# Side-chain swaps in a minibinder for an SRPBCC family protein

The target was a bacterial SRPBCC family protein.

Target sequence: MSRAFAVTRDIDRPVDQVWARLTDWDRAAPWLGVDAILADGATAVGTTLRFTARGKERVSEIAALDPGRSVTLRSRQGGVTADYTYAVEPAGPGSRVTLVADVATRGAWSLAGPAIRAAIRRTDAGQLDAFDRELAVT

Starting minibinder: NESPESKEENLKEIYRLIEEISEKMPNFPQIRDELLAFAKEASKKMSYAKIVEYLRKMLAELN

Here is the predicted structure of the unmutated complex.
């Protein structure tokens, strides 16, 4: 996979609070920048997340989980696979949150790899800023 | 070298294919603008006809 982006944000909240909010899918739509989100089960590997934005459905799957520490959401469409890994760790009395987006391309889509990574970066690189703002308005 | 008429036809087809691909890629909503930029850069190294060929392969792989 090739890196589309990696961003880090220090959040002035304990790790358990940040992790709980990050994985509270029912409240994730504002910081994900979508209209609605529905998880088809508990936060576990294989759980499907369905997002609605502008009348269209997006789908991701939880591909990896280290409870309280990290979660990977995998999105697939056409010859593109994108892995979004959110990680939370202590940073003094607060938390450090990292979001890394990695992309794999197959077939004819591989020539468009830079365009795919740019599209992902434009859509999603601001998520942690939005997440921090959502925590502030509790 | 492509004729002027052939270039115009292929350029219209490039825009049409990018629109159709983008409509079928809701997981990647900014893809339209980035595919347009990609096609512009690719045109420095390949003909519009070749770019059409690539976009058609991408679309076919969406099913």
């Amino acid at each position: 996979m090739s890196r589309a982006f990696a961003v880090t944000r220090d959040i002035d909240r304990p790790v358990d609070q940040v992790w709980a909010r990050l994985t509270d899918w029912d409240r994730a739509a504002p910081w994900l920048g979508v209209d609605a989100i529905l998880a088809d089960g508990a936060t576990a590997v294989g759980t499907t997340l369905r997002f609605t934005a502008r009348g269209k459905e997006r789908v991701s799957e939880i591909a990896a989980l280290d409870p309280g520490r990290s979660v990977t959401l995998r999105s697939r469409q056409g010859g593109v696979t994108a892995d979004y890994t959110y990680a939370v760790e202590p940073a003094g009395p607060g938390s450090r949150v990292t979001l890394v987006a990695d992309v794999a391309t197959r077939g004819a889509w591989s020539l468009a790899g830079p365009a795919i990574r740019a599209a992902i970066r434009r859509t999603d690189a601001g998520q942690l800023d939005a997440f921090d703002r959502e925590l502030a308005v509790t | 070298n492509e004729s002027p008429e052939s270039k115009e036809e292929n350029l219209k087809e490039i825009y049409r294919l990018i629109e159709e691909i983008s409509e079928k890629m809701p997981n990647f909503p900014q893809i339209r603008d980035e595919l347009l930029a990609f096609a512009k850069e690719a045109s420095k190294k390949m003909s519009y006809a070749k770019i059409v060929e690539y976009l058609r392969k991408m679309l076919a792989e969406l099913n």

All structures and outcomes described here were predicted by computer, and none was measured in an experiment.

## 1. Tyrosine 54 to isoleucine

The first round evaluated tyrosine 54 to isoleucine, and this binder was predicted to bind more strongly than the starting design. Both side chains, in the binder's third helix, rested against the target's Leu111. Elsewhere, binder Leu62 reached target Gln77, while binder Glu61 drew back from target Gly107 and Ala108. A compact hydrocarbon may have suited the leucine better than a large ring with a polar tip. This variant became the template, the design on which further mutations were made.

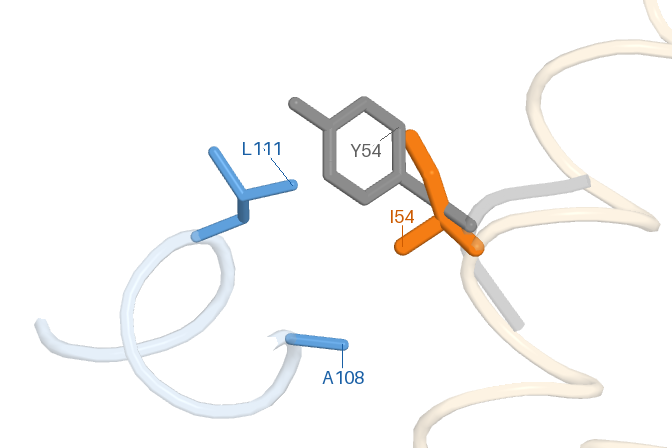
Tyrosine 54 (gray) to isoleucine (orange), with the target's Ala108 and Leu111 in blue. Only one of the repeated predictions is pictured each time, with dashes for its possible hydrogen bonds; the text goes by what most predictions agree on, which may be fewer bonds.

## 2. Methionine 58 to tryptophan

For methionine 58 to tryptophan, the computed verdict was worse than the template. Met58, in the third helix, had nestled among the target's Ala108, Trp109 and Ala112, with a backbone hydrogen bond to Trp109. Tryptophan reached Leu111 too and bonded to the backbone of Ala108, but the Trp109 bond disappeared, as did binder Ile21's contact with that residue. The rigid ring probably disturbed a fit that flexible methionine allowed.

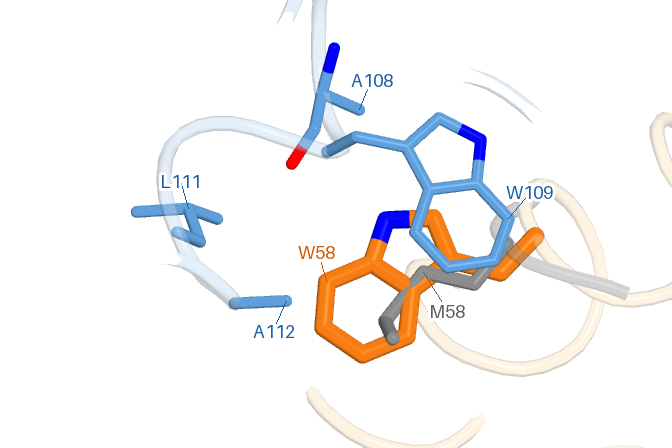
Methionine 58 to tryptophan, beside target Ala108, Trp109, Leu111 and Ala112.

## 3. Methionine 58 to serine

Here methionine 58 to serine lowered predicted binding sharply. Serine still touched the target's Trp109 and kept the backbone hydrogen bond, but no longer reached Ala108 or Ala112. The binder also lost hydrogen bonds from Glu23 to target Lys56 and from Gln30 to target Arg122. Together with the tryptophan result, this suggested a need for a nonpolar side chain of moderate size, and Met58 stayed.

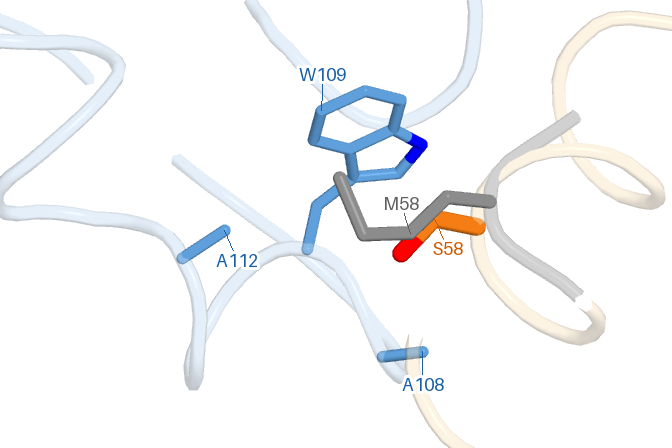
Methionine 58 to serine, with target Ala108, Trp109 and Ala112.

## 4. Lysine 57 to asparagine

The modelled interaction with the target suffered on changing lysine 57 to asparagine. Either residue, in the third helix, only grazed the target's Ala108, so the contacts did not explain the decline. Asparagine is a poorer helix former than lysine and may have made the binder's own helix less stable. The template kept its lysine.

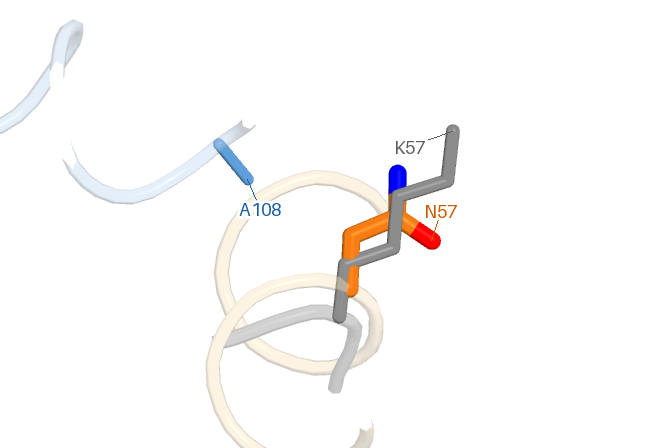
Lysine 57 to asparagine, near target Ala108.

## 5. Glutamate 34 to valine

Glutamate 34 to valine appeared to improve predicted binding. In the second helix, glutamate had stretched across the target's Ala115, Ala118 and Ala119 and formed a salt bridge with Arg122. Valine gave up the bridge and settled against Ala115 and Ile116. Among other shifts, binder Met25 met target Val80 and binder Gln30 gained a hydrogen bond to target Thr123, while contacts with target Lys56 thinned.

This face of the target helix was largely nonpolar, so a small hydrophobic residue may have been worth more than a charge pair. Val34 joined Ile54 in the template.

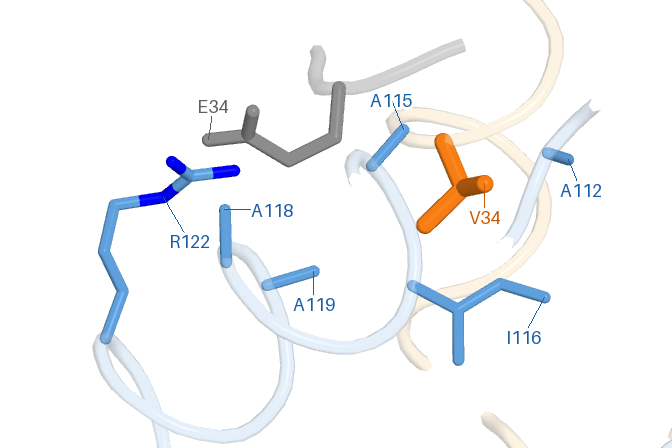
Glutamate 34 to valine, with target Ala115, Ile116, Ala118, Ala119 and Arg122.

## 6. Phenylalanine 38 to methionine

This round evaluated phenylalanine 38 to methionine, giving a binder expected to bind more weakly than the template. From the second helix, both residues touched the target's Leu111 and Ala112. Nearby, binder Leu35 lost target Trp109, although binder Ile31 gained target Ile116. With the same partners at position 38, the difference may have come from shape, since a ring offers a broader, stiffer surface than methionine. Phe38 was retained.

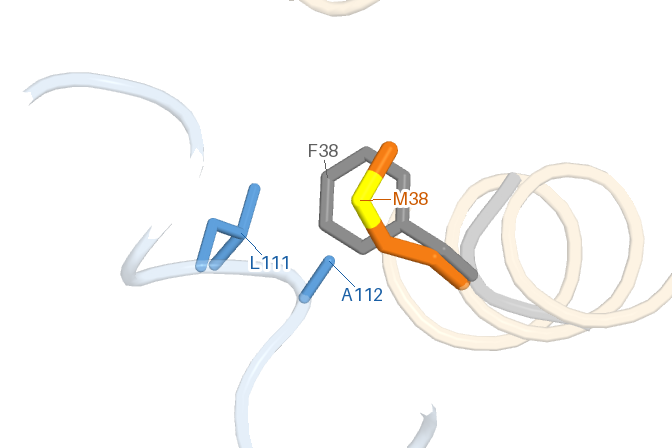
Phenylalanine 38 to methionine, beside target Leu111 and Ala112.

## 7. Phenylalanine 28 to isoleucine

The prediction for phenylalanine 28 to isoleucine came back far worse. Phe28, in the loop between the binder's first two helices, had spread over the target's strand residues Ser75, Arg76, Gln77, Val80 and Ala82. Isoleucine held on to Val80 alone, and a new backbone hydrogen bond from binder Pro26 to target Arg58 did not compensate. The shorter, branched side chain apparently could not cover the same ground, and it was discarded.

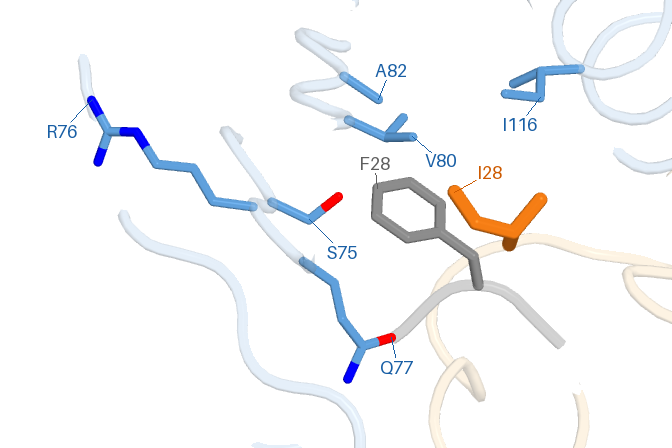
Phenylalanine 28 to isoleucine, with target Ser75, Arg76, Gln77, Val80 and Ala82.

## 8. Asparagine 27 to glutamine

Here asparagine 27 to glutamine greatly lowered computed binding. Asn27, in the same loop, had hydrogen-bonded to the backbone of the target's Val59 and Arg76. Glutamine lost those bonds, though it lay against Arg58, Val59 and Gln77 and kept its own backbone bond to Gln77. Hydrogen bonds demand precise distances and angles, and the extra carbon probably carried the amide out of position. Asn27 remained.

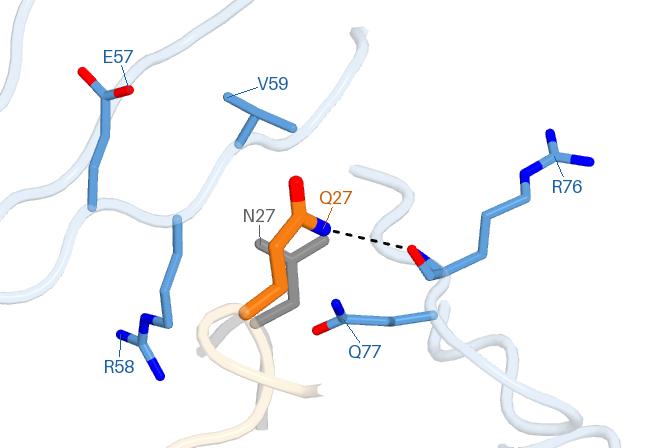
Asparagine 27 to glutamine, among target Arg58, Val59, Arg76 and Gln77.

## 9. Methionine 25 to alanine

The predicted interaction was essentially unaffected by methionine 25 to alanine. This loop methionine had touched the target's Gln77, Val80 and Trp109, whereas alanine reached only Gln77. The missing contacts seemed to matter little, a reminder that a side chain can sit in an interface without contributing much. With nothing gained, the template was unchanged.

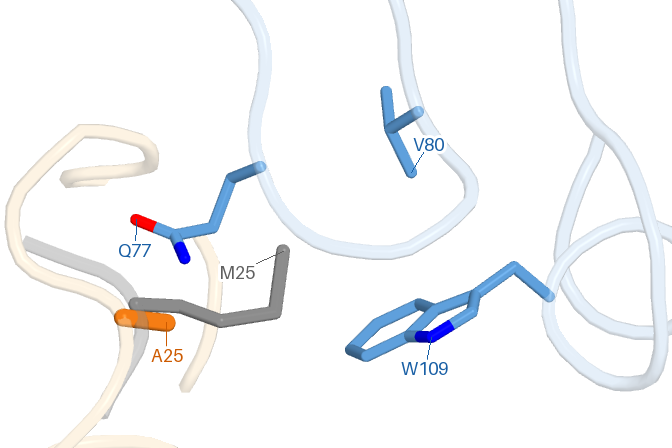
Methionine 25 to alanine, with target Gln77, Val80 and Trp109.

## 10. Glutamate 61 to arginine

Glutamate 61 to arginine appeared to have no real effect on predicted binding. Near the end of the third helix, glutamate had met the target's Gly107 and Ala108, hydrogen-bonding to the latter's backbone. Arginine instead leaned on target Arg106 and Trp109, bringing like charges close together. Water around the site may have softened that repulsion, or the new contacts may have offset it. The mutation was not kept.

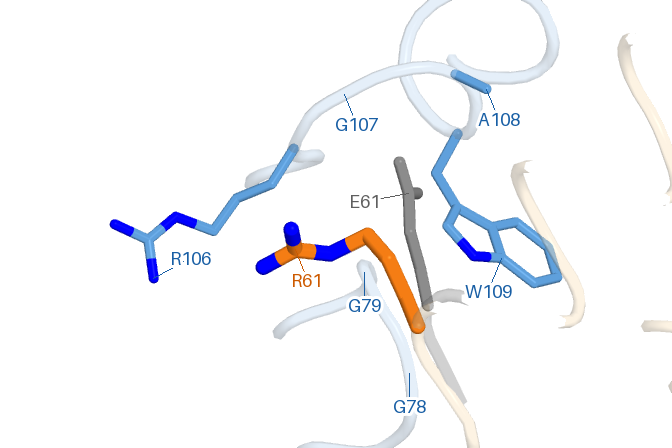
Glutamate 61 to arginine, near target Arg106, Gly107, Ala108 and Trp109.

## 11. Lysine 57 to leucine

Lysine 57 to leucine was evaluated, and the binder was predicted to bind about as strongly as the template. Leucine made fuller contact with the target's Ala108 than lysine had, without benefit, so Lys57 stayed. Unlike asparagine, leucine is comfortable in a helix, which fitted the idea that this position mattered mainly to the binder's fold.

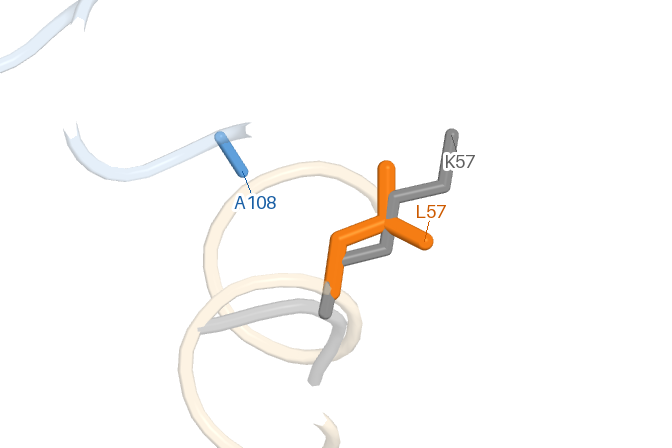
Lysine 57 to leucine, beside target Ala108.

## 12. Isoleucine 31 to tyrosine

For isoleucine 31 to tyrosine, the computed call was much worse. Ile31, in the second helix, had sat against the target's Trp109. Tyrosine kept that partner and added Ile116, but binder Gln30 came away from target Thr123, losing its hydrogen bond, and binder Met25 lost target Val80. The larger, more polar side chain probably displaced its neighbours. The template kept isoleucine.

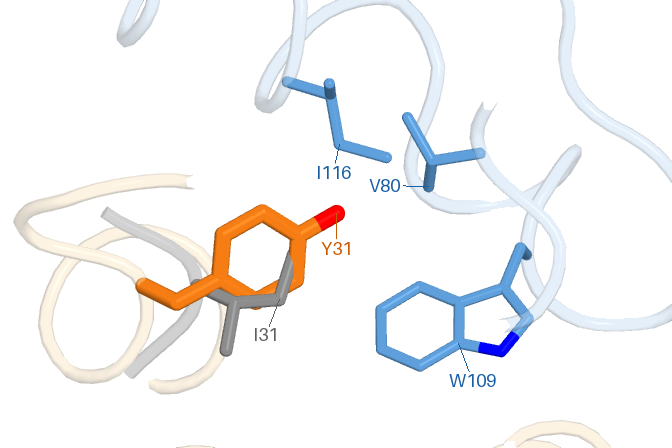
Isoleucine 31 to tyrosine, with target Val80, Trp109 and Ile116.

## 13. Leucine 35 to isoleucine

Here leucine 35 to isoleucine lowered predicted binding. Both isomers touched the target's Trp109 from the second helix, and the contacts offered no explanation. Isoleucine branches closer to the backbone, which might have strained the helix or its fit within the binder. Leu35 was left in place.

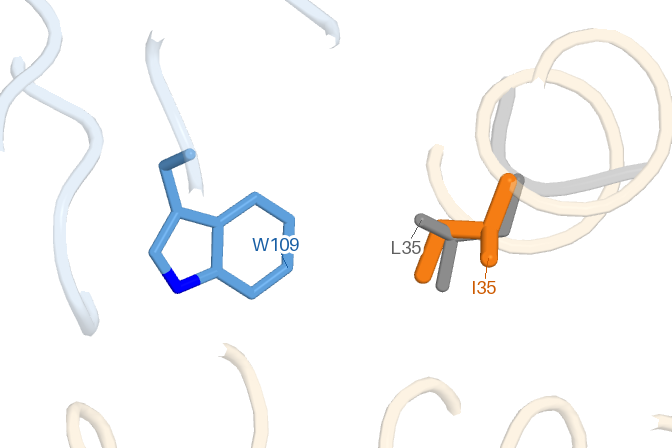
Leucine 35 to isoleucine, next to target Trp109.

## 14. Glutamate 61 to leucine

The modelled interaction was little changed by glutamate 61 to leucine. Much like arginine, leucine exchanged the target's Gly107 and Ala108, hydrogen bond included, for Arg106 and Trp109, while binder Leu62 lost touch with Trp109. Negative, positive and nonpolar residues had all fared alike, suggesting that charge counted for little here. The template retained Glu61.

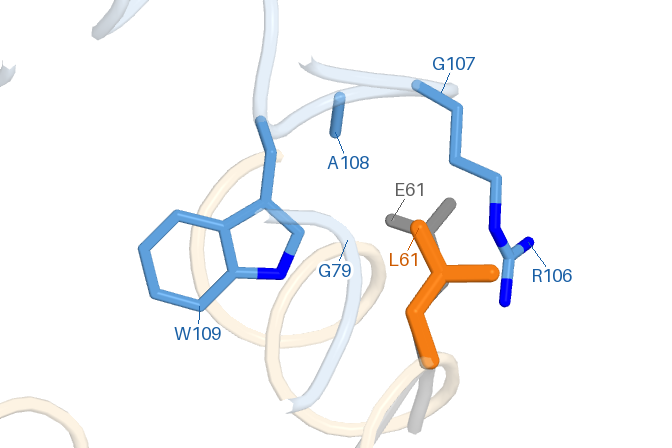
Glutamate 61 to leucine, with target Arg106, Gly107, Ala108 and Trp109.

## 15. Phenylalanine 28 to leucine

Phenylalanine 28 to leucine appeared to impair predicted binding severely. Leucine lost all of the ring's contacts with the target's strands and touched Ile116 on the target's helix instead. As with isoleucine, binder Met25 also lost target Val80. Hydrophobicity alone was evidently insufficient, and the reach and flatness of the ring seemed to be what mattered. Phe28 stayed.

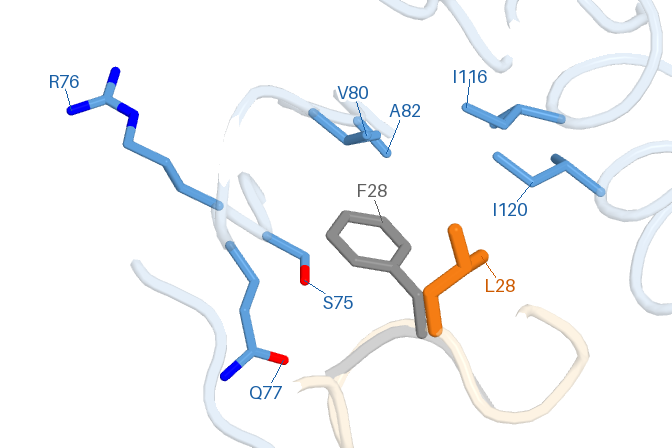
Phenylalanine 28 to leucine, among target Ser75, Arg76, Gln77, Val80, Ala82 and Ile116.

## 16. Proline 26 to histidine

This round evaluated proline 26 to histidine, and the binder was expected to bind about as well as the template. The loop proline had rested on the target's Gln77, while histidine made a backbone hydrogen bond to the same residue. One modest interaction may simply have replaced another, and the mutation was not carried forward.

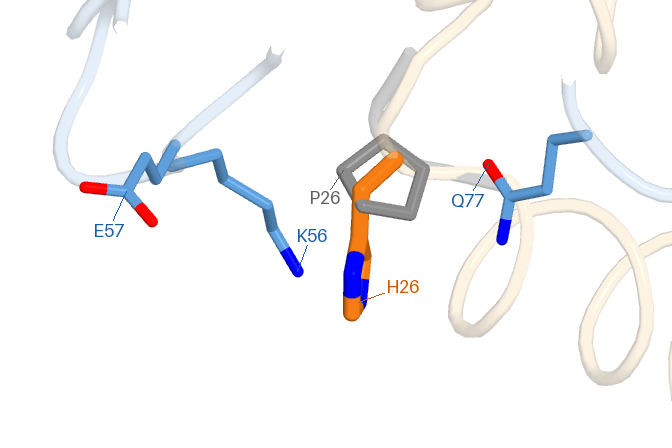
Proline 26 to histidine, near target Lys56, Glu57 and Gln77.

## 17. Lysine 57 to arginine

For lysine 57 to arginine, the prediction was no appreciable difference. Arginine, like lysine, merely brushed the target's Ala108. Both are long, positively charged and well suited to helices, so the result agreed with a mainly structural role for position 57. The template stood.

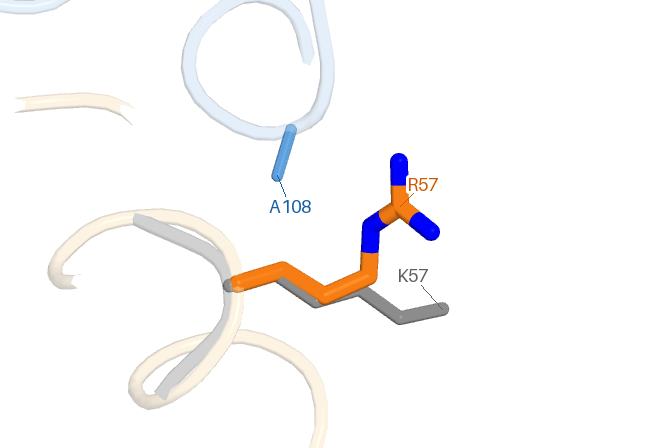
Lysine 57 to arginine, with target Ala108.

## 18. Valine 34 to alanine

Here valine 34 to alanine raised predicted binding. Alanine kept valine's contacts with the target's Ala115 and Ile116. Binder Phe28 now reached target Thr81, and binder Gln30 touched target Ile120 and hydrogen-bonded to Asp124, although losses included binder Met58's backbone bond to target Trp109. The smaller side chain may have let the second helix settle closer, and alanine also favors helices more than valine does. Ala34 entered the template.

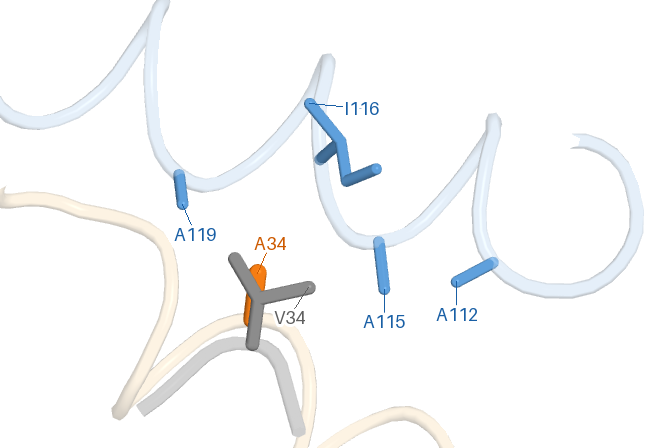
Valine 34 to alanine, beside target Ala112, Ala115, Ile116 and Ala119.

## The resulting design

The best design combined tyrosine 54 to isoleucine with glutamate 34 to alanine, the latter by way of valine. It was predicted to bind far better than the start, with a confidently modelled interface.

Final sequence: NESPESKEENLKEIYRLIEEISEKMPNFPQIRDALLAFAKEASKKMSYAKIVEILRKMLAELN

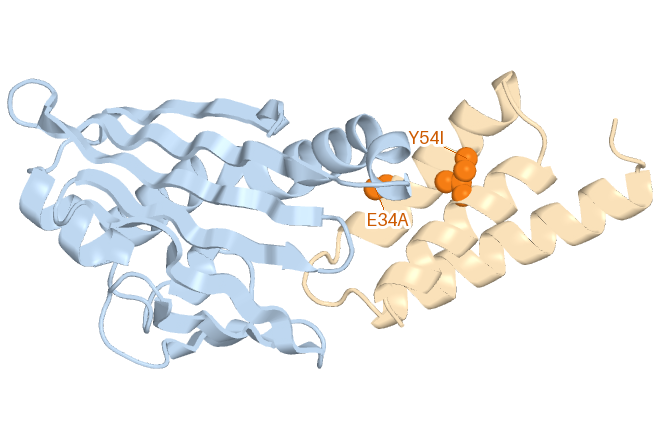
The whole final complex, with the target in pale blue, the binder in pale orange and the changed side chains, Ala34 and Ile54, as orange spheres.

## What this target wants from a binder

Against the target's strands, the predictions favored a binder loop carrying Asn27 and Phe28. The asparagine supplied a short amide that bonded to the backbone of target Val59 and Arg76, and the phenylalanine laid a ring across the patch around target Gln77, Val80 and Ala82. Lengthening the amide or replacing the ring with a branched hydrocarbon was very costly.

Along the target's helical surface, from Ala108 to Ile116, they favored nonpolar binder residues of well-matched size: alanine at 34, isoleucine at 31 and 54, leucine at 35, phenylalanine at 38 and methionine at 58. The clearest things to avoid were tyrosine at 31 and serine at 58, followed by tryptophan at 58, methionine at 38 and isoleucine at 35. Glutamate at 34 was disfavored despite its salt bridge.

Binder positions 25, 26 and 61 tolerated the substitutions tried, and position 57 accepted good helix formers but not asparagine. Overall, the predictions favored a precisely placed loop and a snug nonpolar face over extra bulk that merely touched more of the target.